# Designing a minibinder against the thioesterase THEM4

The target was acyl-coenzyme A thioesterase THEM4 from Agarivorans.

Target sequence: MMDIAIPYSHKHCFACGTSDSSSTALNLRFIRSKAGGVKAAVSLDRLYQGYSGVLHGGIISTLLDAAMTHRLFAEGVEAMTADLHIRFAKPVPVNHEVILSADIDSCIRGVFTLSSKLYCEQSIYASAKAKFMRANASASSSFLSSDC

Starting binder: GDDDDDDAALVRRKLIEALFRAFDAYGYPPSPNGDPPPPDLDVRLSVYPFYDENGRIVSVKLIVTINGKPVEFSS

Co-folded model of the target and the binder:
């Protein structure tokens, strides 16, 4: 099973939704690796630039957050971002294919700590670490460890 | 449910808006040749939700810092 199901609450999301808009949706398609993470290939054109030829910092931040959100979707978890810390190492050119990946680092009492990065081969362009809190998910247990 | 207004979707929409506004307000200085400077940024965003009596989020406060400095939003 390679594709990640997108919950209904996100079908119109700028970063993950594709169902009824031809406009600014990013059309990210995450797959799950056997190592447990998720990743997607991304190449965005000049529509998404900030400075000439490079992606807008808000776009990069949105990509990093979306990757972590989709990592949680892969576990059947809906959660809201509570804290986001991003480091920008170097600019991302438009029309340049990069890999967006995310992993769950820990989960304690419904607070998930995740990390994500945007990279090509050995070059890391940006990375993030974030805390997510389970949102109005079922009162029953999730598919993750019992501590969550 | 309401129309597409669940708590997770609301928070994510506000977060995305805040990130775009923060970068626009920060205003990277342009290079003399029009080339963008390489980013050297540490960005933090914290989300503080406010709840009604039914446990639903009615608003969020977002605090964004870039390189340790708060980013102000007009209105």
């Amino acid at each position: 099973m390679m594709d990640i199901a997108i919950p209904y609450s996100h079908k119109h999301c700028f970063a993950c939704g594709t169902s009824d808009s031809s406009s600014t949706a990013l059309n990210l398609r995450f797959i799950r690796s056997k190592a447990g993470g998720v990743k997607a290939a991304v190449s965005l054109d000049r529509l998404y630039q900030g400075y000439s030829g490079v992606l807008h910092g808000g776009i990069i931040s949105t990509l990093l957050d979306a990757a972590m959100t989709h990592r949680l979707f892969a576990e059947g978890v809906e959660a809201m971002t509570a804290d986001l810390h991003i480091r920008f190492a170097k600019p991302v050119p438009v029309n340049h294919e990069v890999i967006l990946s995310a992993d769950i680092d820990s989960c304690i009492r419904g607070v998930f700590t995740l990390s994500s990065k945007l990279y090509c081969e050995q070059s890391i362009y940006a990375s993030a670490k974030a805390k997510f809190m389970r949102a109005n998910a079922s009162a029953s247990s999730s598919f993750l460890s019992s501590d969550c | 449910g309401d129309d597409d207004d669940d708590d997770a979707a609301l928070v994510r929409r506000k977060l995305i808006e805040a990130l775009f506004r923060a970068f626009d307000a920060y205003g990277y200085p342009p290079s003399p040749n029009g080339d963008p400077p390489p980013p050297d940024l540490d960005v933090r965003l914290s989300v503080y939700p406010f709840y009604d009596e039914n446990g639903r989020i009615v608003s969020v406060k977002l605090i964004v810092t870039i390189n340790g400095k708060p980013v102000e939003f007009s209105s």

All structures and all gains or losses in binding were computed, and none was checked by experiment.

## The binder helix and its charged contact

Round 1 made the binder replacements R12K/F20E/G27M. R12 had formed a salt bridge with target D65 and a hydrogen bond with T69, F20 had rested on target H56, G58 and I59, and G27 had grazed target Y51. Predicted binding was far weaker, and no reliable complex emerged. Putting a charge in place of the packed F20 ring was a plausible cause, though not an isolated one.

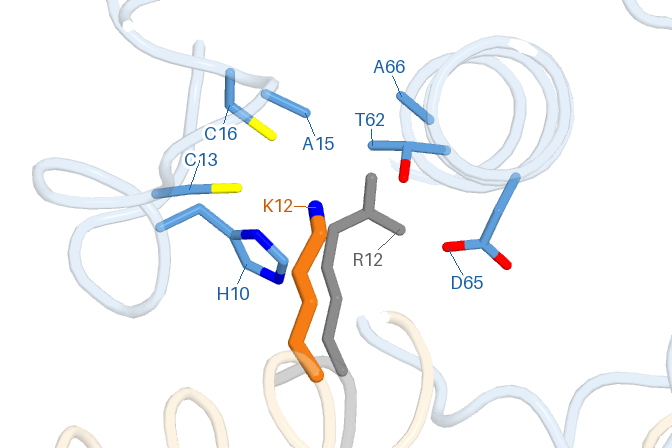
R12K near target C13 and D65, with the old side chain gray, the new one orange and target residues blue. In every panel, a dashed line is a polar contact in that particular model; the discussion ignores those that don't recur across predictions.

Round 2 tried I16M/P36K/V47I. I16 had touched target T62, P36 had lacked a steady partner, and V47 had paired with the target backbone at A82. The variant was predicted to bind worse. M16 additionally reached target D65 and I47 reached T81, but binder L19 left target S61, so the larger side chains may have disturbed the helix's seating.

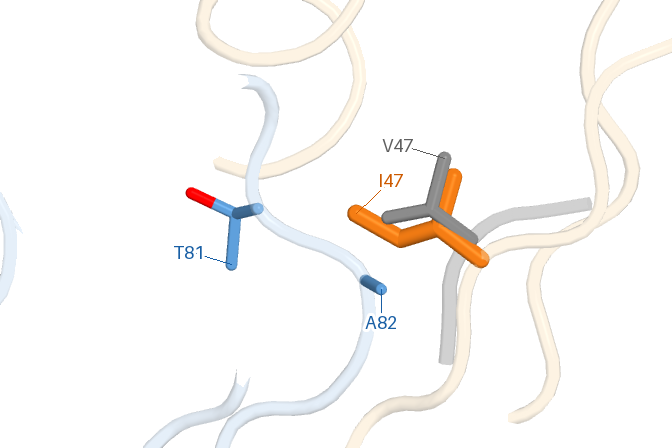
V47I beside target T81 and A82.

Round 3 introduced A9M/R12Q/F23P. A9 had brushed target S9, R12 had bridged to D65, and F23 had covered target G57, G58 and F88. The set was predicted to be severely damaging. Neutral Q12 lost the salt bridge, and P23 kept only target G57. Proline also tends to break helices, so either replacement could have been responsible.

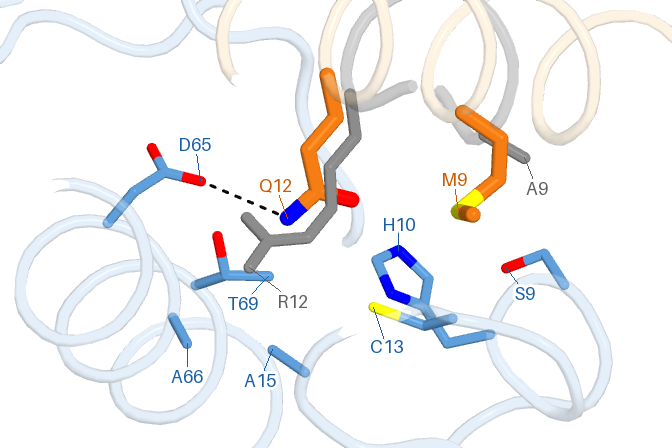
R12Q and A9M near target S9, C13 and D65.

Round 4 combined A8Q/R12G/V47I. A8 had lain loosely near target A79, M80 and A135, while R12 and V47 had held target D65 and A82. This was expected to hurt greatly. Q8 made only glancing contacts, I47 again added target T81, and G12 touched nothing steadily. A second large decline without the salt bridge suggested that target D65 needed a positive partner.

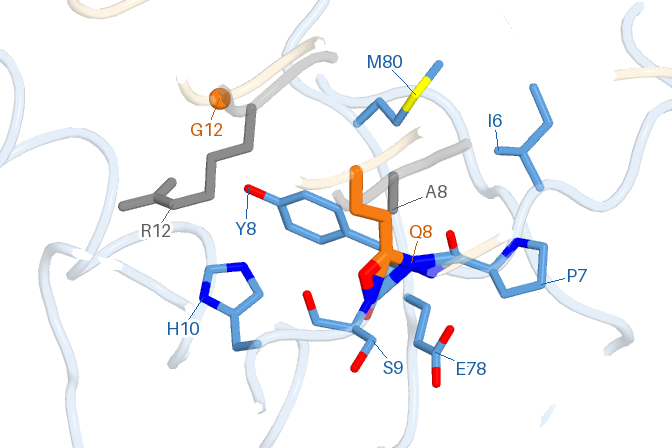
A8Q and R12G near target S9, H10 and E78.

Round 5 tested A8M/P36S/V43L. A8 had barely reached the target, P36 had been free, and V43 had paired with target I86 while leaning on F88. The combination was predicted to be advantageous and became the baseline. M8 spread over target S9, E78, A79, M80 and A135, L43 packed against target I86, and S36 remained free. Flexible, nonpolar methionine probably filled space that alanine had left empty, although the replacements shared the credit.

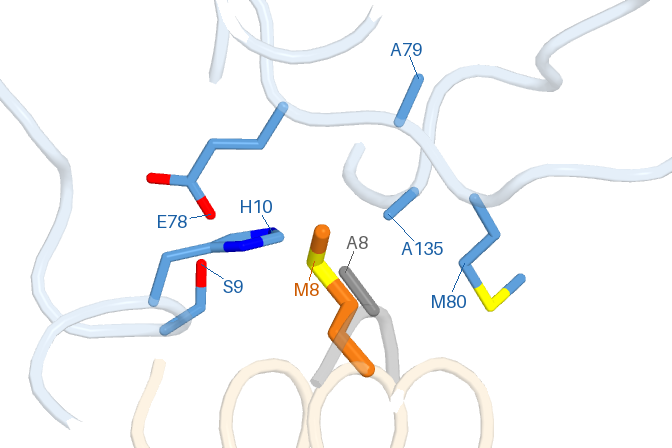
A8M among target S9, E78, M80 and A135.

Round 6 applied V11I/F23A/D24W to this baseline. V11 had contacted target M80, F23 had covered G57 and F88, and D24 had hydrogen-bonded to target H56. The result was computed to be highly unfavorable, with no trustworthy binding arrangement. Removing the F23 ring while adding a bulky neighbor may have spoiled the fit over the target's glycines.

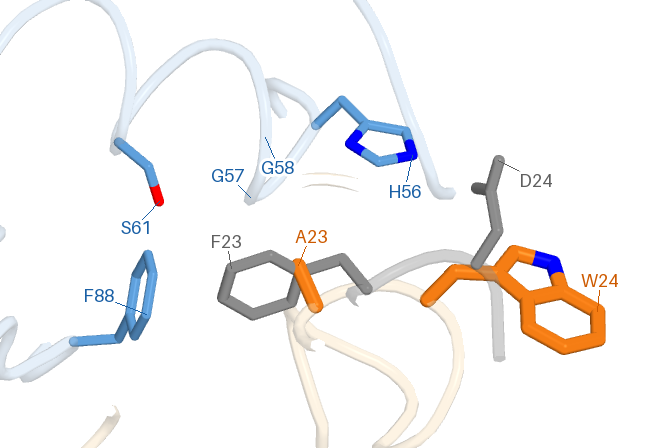
F23A and D24W near target H56, G57 and F88.

## The binder loop and the target's glycine surface

Round 7 brought in R12K/D35G/D42E. R12 had bonded to target D65 and T69, D35 had had no regular partner, and D42 had hydrogen-bonded to target H85. Predicted binding was stronger, and this design became the baseline. K12 and E42 preserved those polar bonds, making lysine an unlikely culprit in round 1.

The binder loop also engaged: G35 bonded backbone to backbone with target G57, S36 bonded to the backbone of target Y51, and P37 settled on target G57 and F88. Glycine's flexibility may have allowed this close approach.

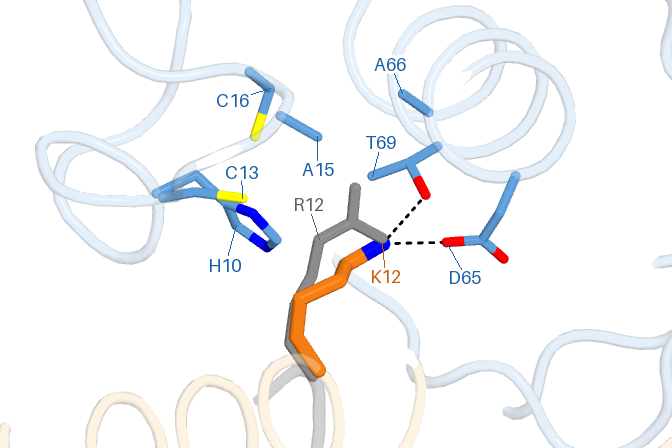
R12K near target C13, D65 and T69.

Round 8 examined F20V/F23L/L45T. F20 had covered target H56, G58 and I59, F23 had covered G57 and F88, and L45 had paired with target L84. These replacements were expected to hurt. L23 and T45 retained their partners, but V20 kept only target H56, and the loop's bonds to target G57 and Y51 vanished. Valine was perhaps too short for this patch.

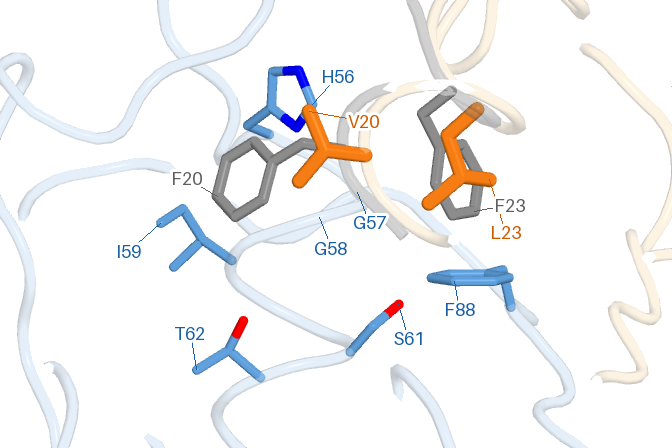
F23L and F20V over target H56, G57, G58 and F88.

Round 9 made L19I/F20H/G34L. L19 had packed against target S61 and L84, F20 had occupied the patch around G58, and G34 had skimmed target G50, Y51 and H56. The design was predicted to bind worse. H20 hydrogen-bonded to target G58 and T62, but I19 lost target L84, L34 found no partner, and the same loop bonds disappeared. The new polar bonds apparently did not make up for those losses.

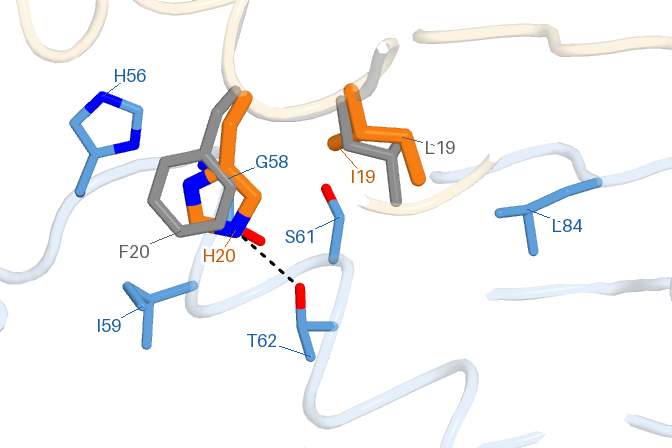
F20H and L19I near target G58, S61, T62 and L84.

## The paired strands and neighboring surfaces

Round 10 tried K12R/E42G/L43Y. K12 had bonded to target D65 and T69, E42 to H85, and L43 to the backbone of I86. Predicted binding was much weaker. The binder shifted, Y43 paired with target F88 instead, G42 lost target H85, and R12 lost its partners. Since arginine had served in earlier baselines, the strand replacements were the likelier cause: glycine favors strands poorly, and tyrosine may have been too bulky.

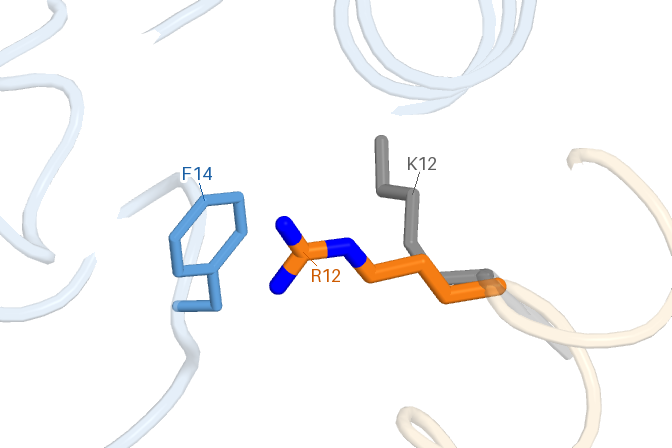
K12R near target F14, with the old binder superimposed on the new pose.

Round 11 tested D24Y/G34M/L45V. D24 had bonded to target H56, G34 had lightly touched the region around target Y51, and L45 had paired with L84. The set was predicted to be tolerated, with little change, and the baseline stayed. Y24 gave up the hydrogen bond, which therefore seemed dispensable, and M34 only grazed target Y51. V45 kept its pairing, as a backbone bond needs no particular side chain.

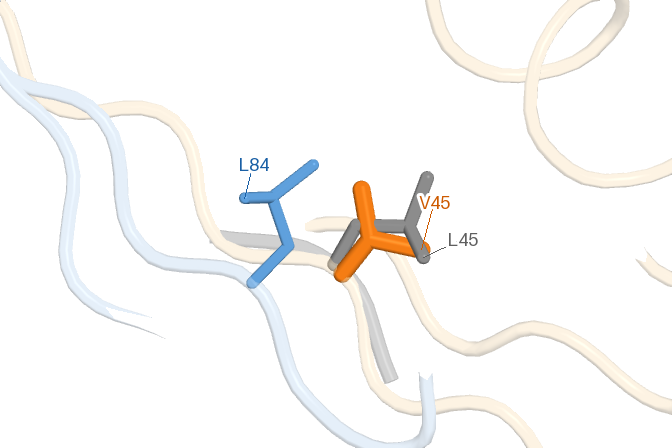
L45V opposite target L84.

Round 12 introduced L19F/L45F/Y51W. L19 had touched target S61 and L84, L45 had paired with L84, and the binder's own Y51 had brushed target M80. Predicted binding was essentially unchanged, so the baseline was retained. F19 added target T62 and D65, F45 packed on target L84, and W51 made no lasting contact. Binder I16 lost target T62 and D24 lost H56, so the rings may simply have traded some contacts for others.

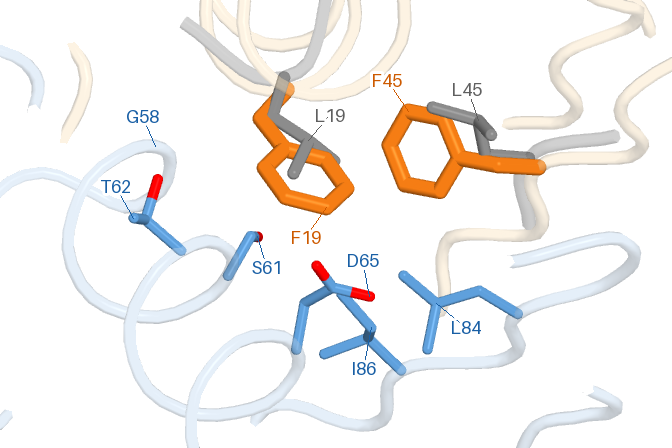
L19F and L45F near target S61, T62, D65 and L84.

## Where helix and loop meet the target

Round 13 combined F23E/N33E/D40V. F23 had lain on target G57 and F88, while N33 and D40 had made backbone bonds with target Y51 and F88, respectively. The outcome was computed to be unfavorable. E23 touched target H56 and G57 but left F88, both backbone bonds were lost, and binder G35 and S36 let go of target G57 and Y51. A carboxylate probably suited this largely nonpolar surface poorly, though the loop's release could also have explained the decline.

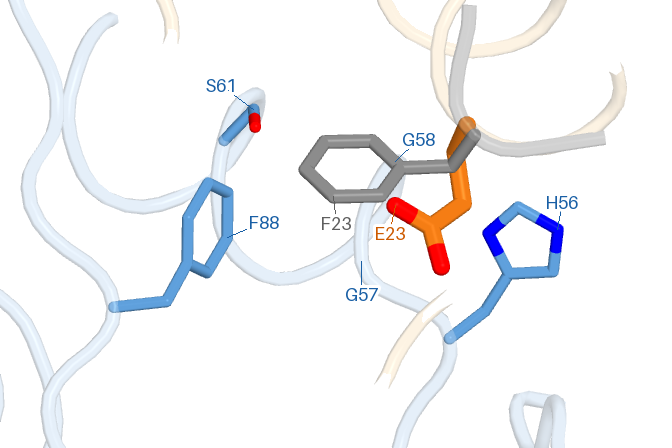
F23E near target H56, G57 and F88.

Round 14 made F20I/G35L/P37Y. F20 had covered target H56, G58 and I59, G35 had bonded to G57, and P37 had rested on target G57, I60 and F88. The replacements were predicted to be roughly neutral and were not kept. I20 held target G58 and I59, which valine had lost. The G35 and S36 bonds to target G57 and Y51 disappeared, but Y37 lay along target F88, A89, K90 and P91, possibly compensating.

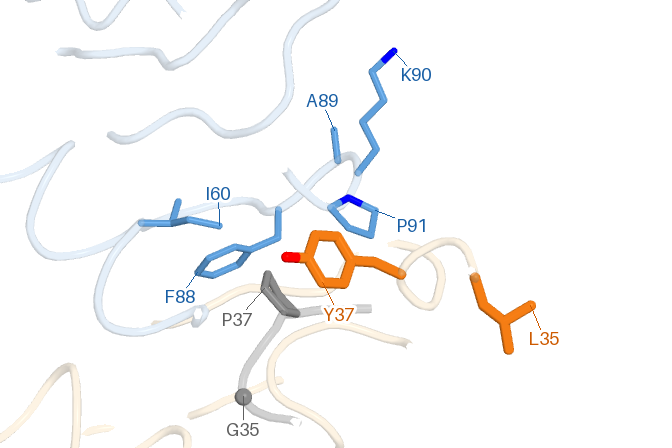
P37Y and G35L near target F88 and P91, with the old binder superimposed on the new pose.

Round 15 tried L15E/L19E/F20Q. L15 had packed against target D65 and T81, L19 against S61 and L84, and F20 around target G58. The variant was predicted to bind far worse, and no credible complex was found. The helix had lost much of its nonpolar face, and the new glutamates may also have been repelled by target D65.

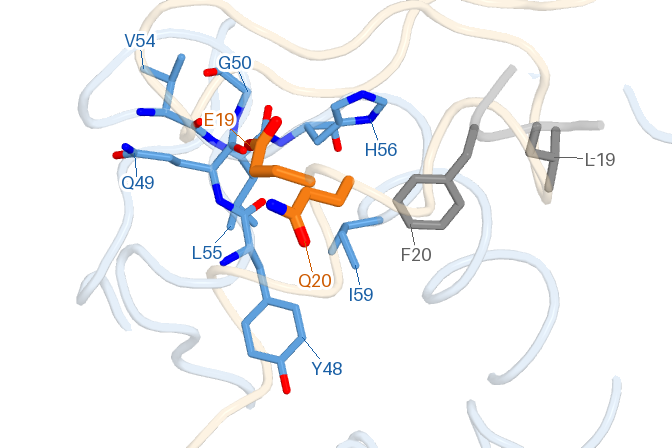
L19E and F20Q superimposed on the baseline pose, with target V54, H56 and I59 drawn.

Round 16 tested S36G/D40L/L43K. S36 had hydrogen-bonded to the backbone of target Y51, V54 and L55, while D40 and L43 had paired with target F88 and I86. This was predicted to be very damaging. G36 and L40 lost their bonds, and binder G35 and P37 left target G57. K43 stayed paired but placed a charged side chain against target F88. That mismatch and the missing serine hydroxyl were both plausible causes.

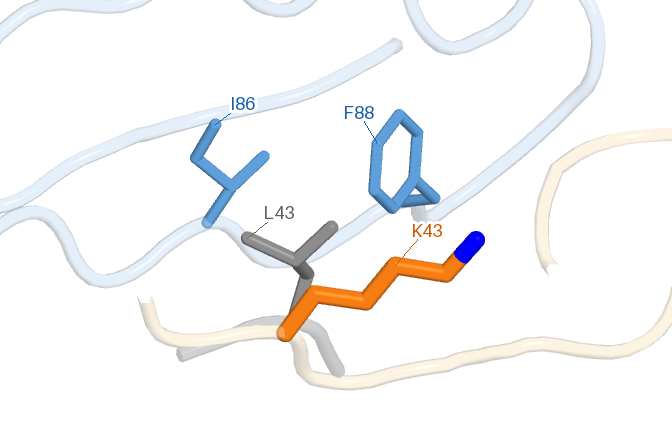
L43K beside target I86 and F88.

## The interface as a whole

The best design came from round 7. It carried A8M/R12K/D35G/P36S/D42E/V43L and was predicted to bind better than the starting binder.

Final binder: GDDDDDDMALVKRKLIEALFRAFDAYGYPPSPNGGSPPPDLELRLSVYPFYDENGRIVSVKLIVTINGKPVEFSS

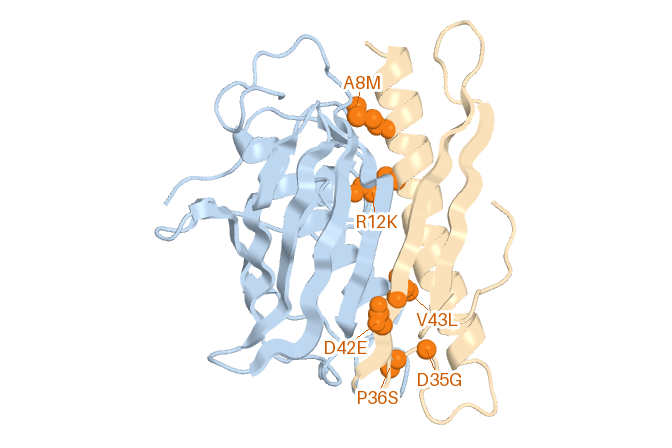
The final complex, with the target pale blue, the binder pale orange and the replaced side chains as orange spheres.

Because replacements came in groups, each preference remained an inference. On the binder helix, the predictions favored lysine or arginine at 12 for target D65, methionine at 8 near target M80, and nonpolar side chains at 15, 19, 20 and 23. Leucine or phenylalanine suited 19, phenylalanine or isoleucine suited 20, and phenylalanine was best at 23.

In the binder loop, they favored G35, S36 and P37 against target Y51, G57 and F88, though a variant with Y37 offered a comparable alternative. Along binder residues 40 to 47, they favored intact backbone pairing with target A82 to F88, an acidic residue at 42 for target H85, and a medium aliphatic side chain at 43. Positions 24 and 45 appeared permissive.

The predictions argued against removing the positive charge at 12, making the helix's packing face polar, putting alanine or proline at 23, and placing tyrosine or lysine at 43.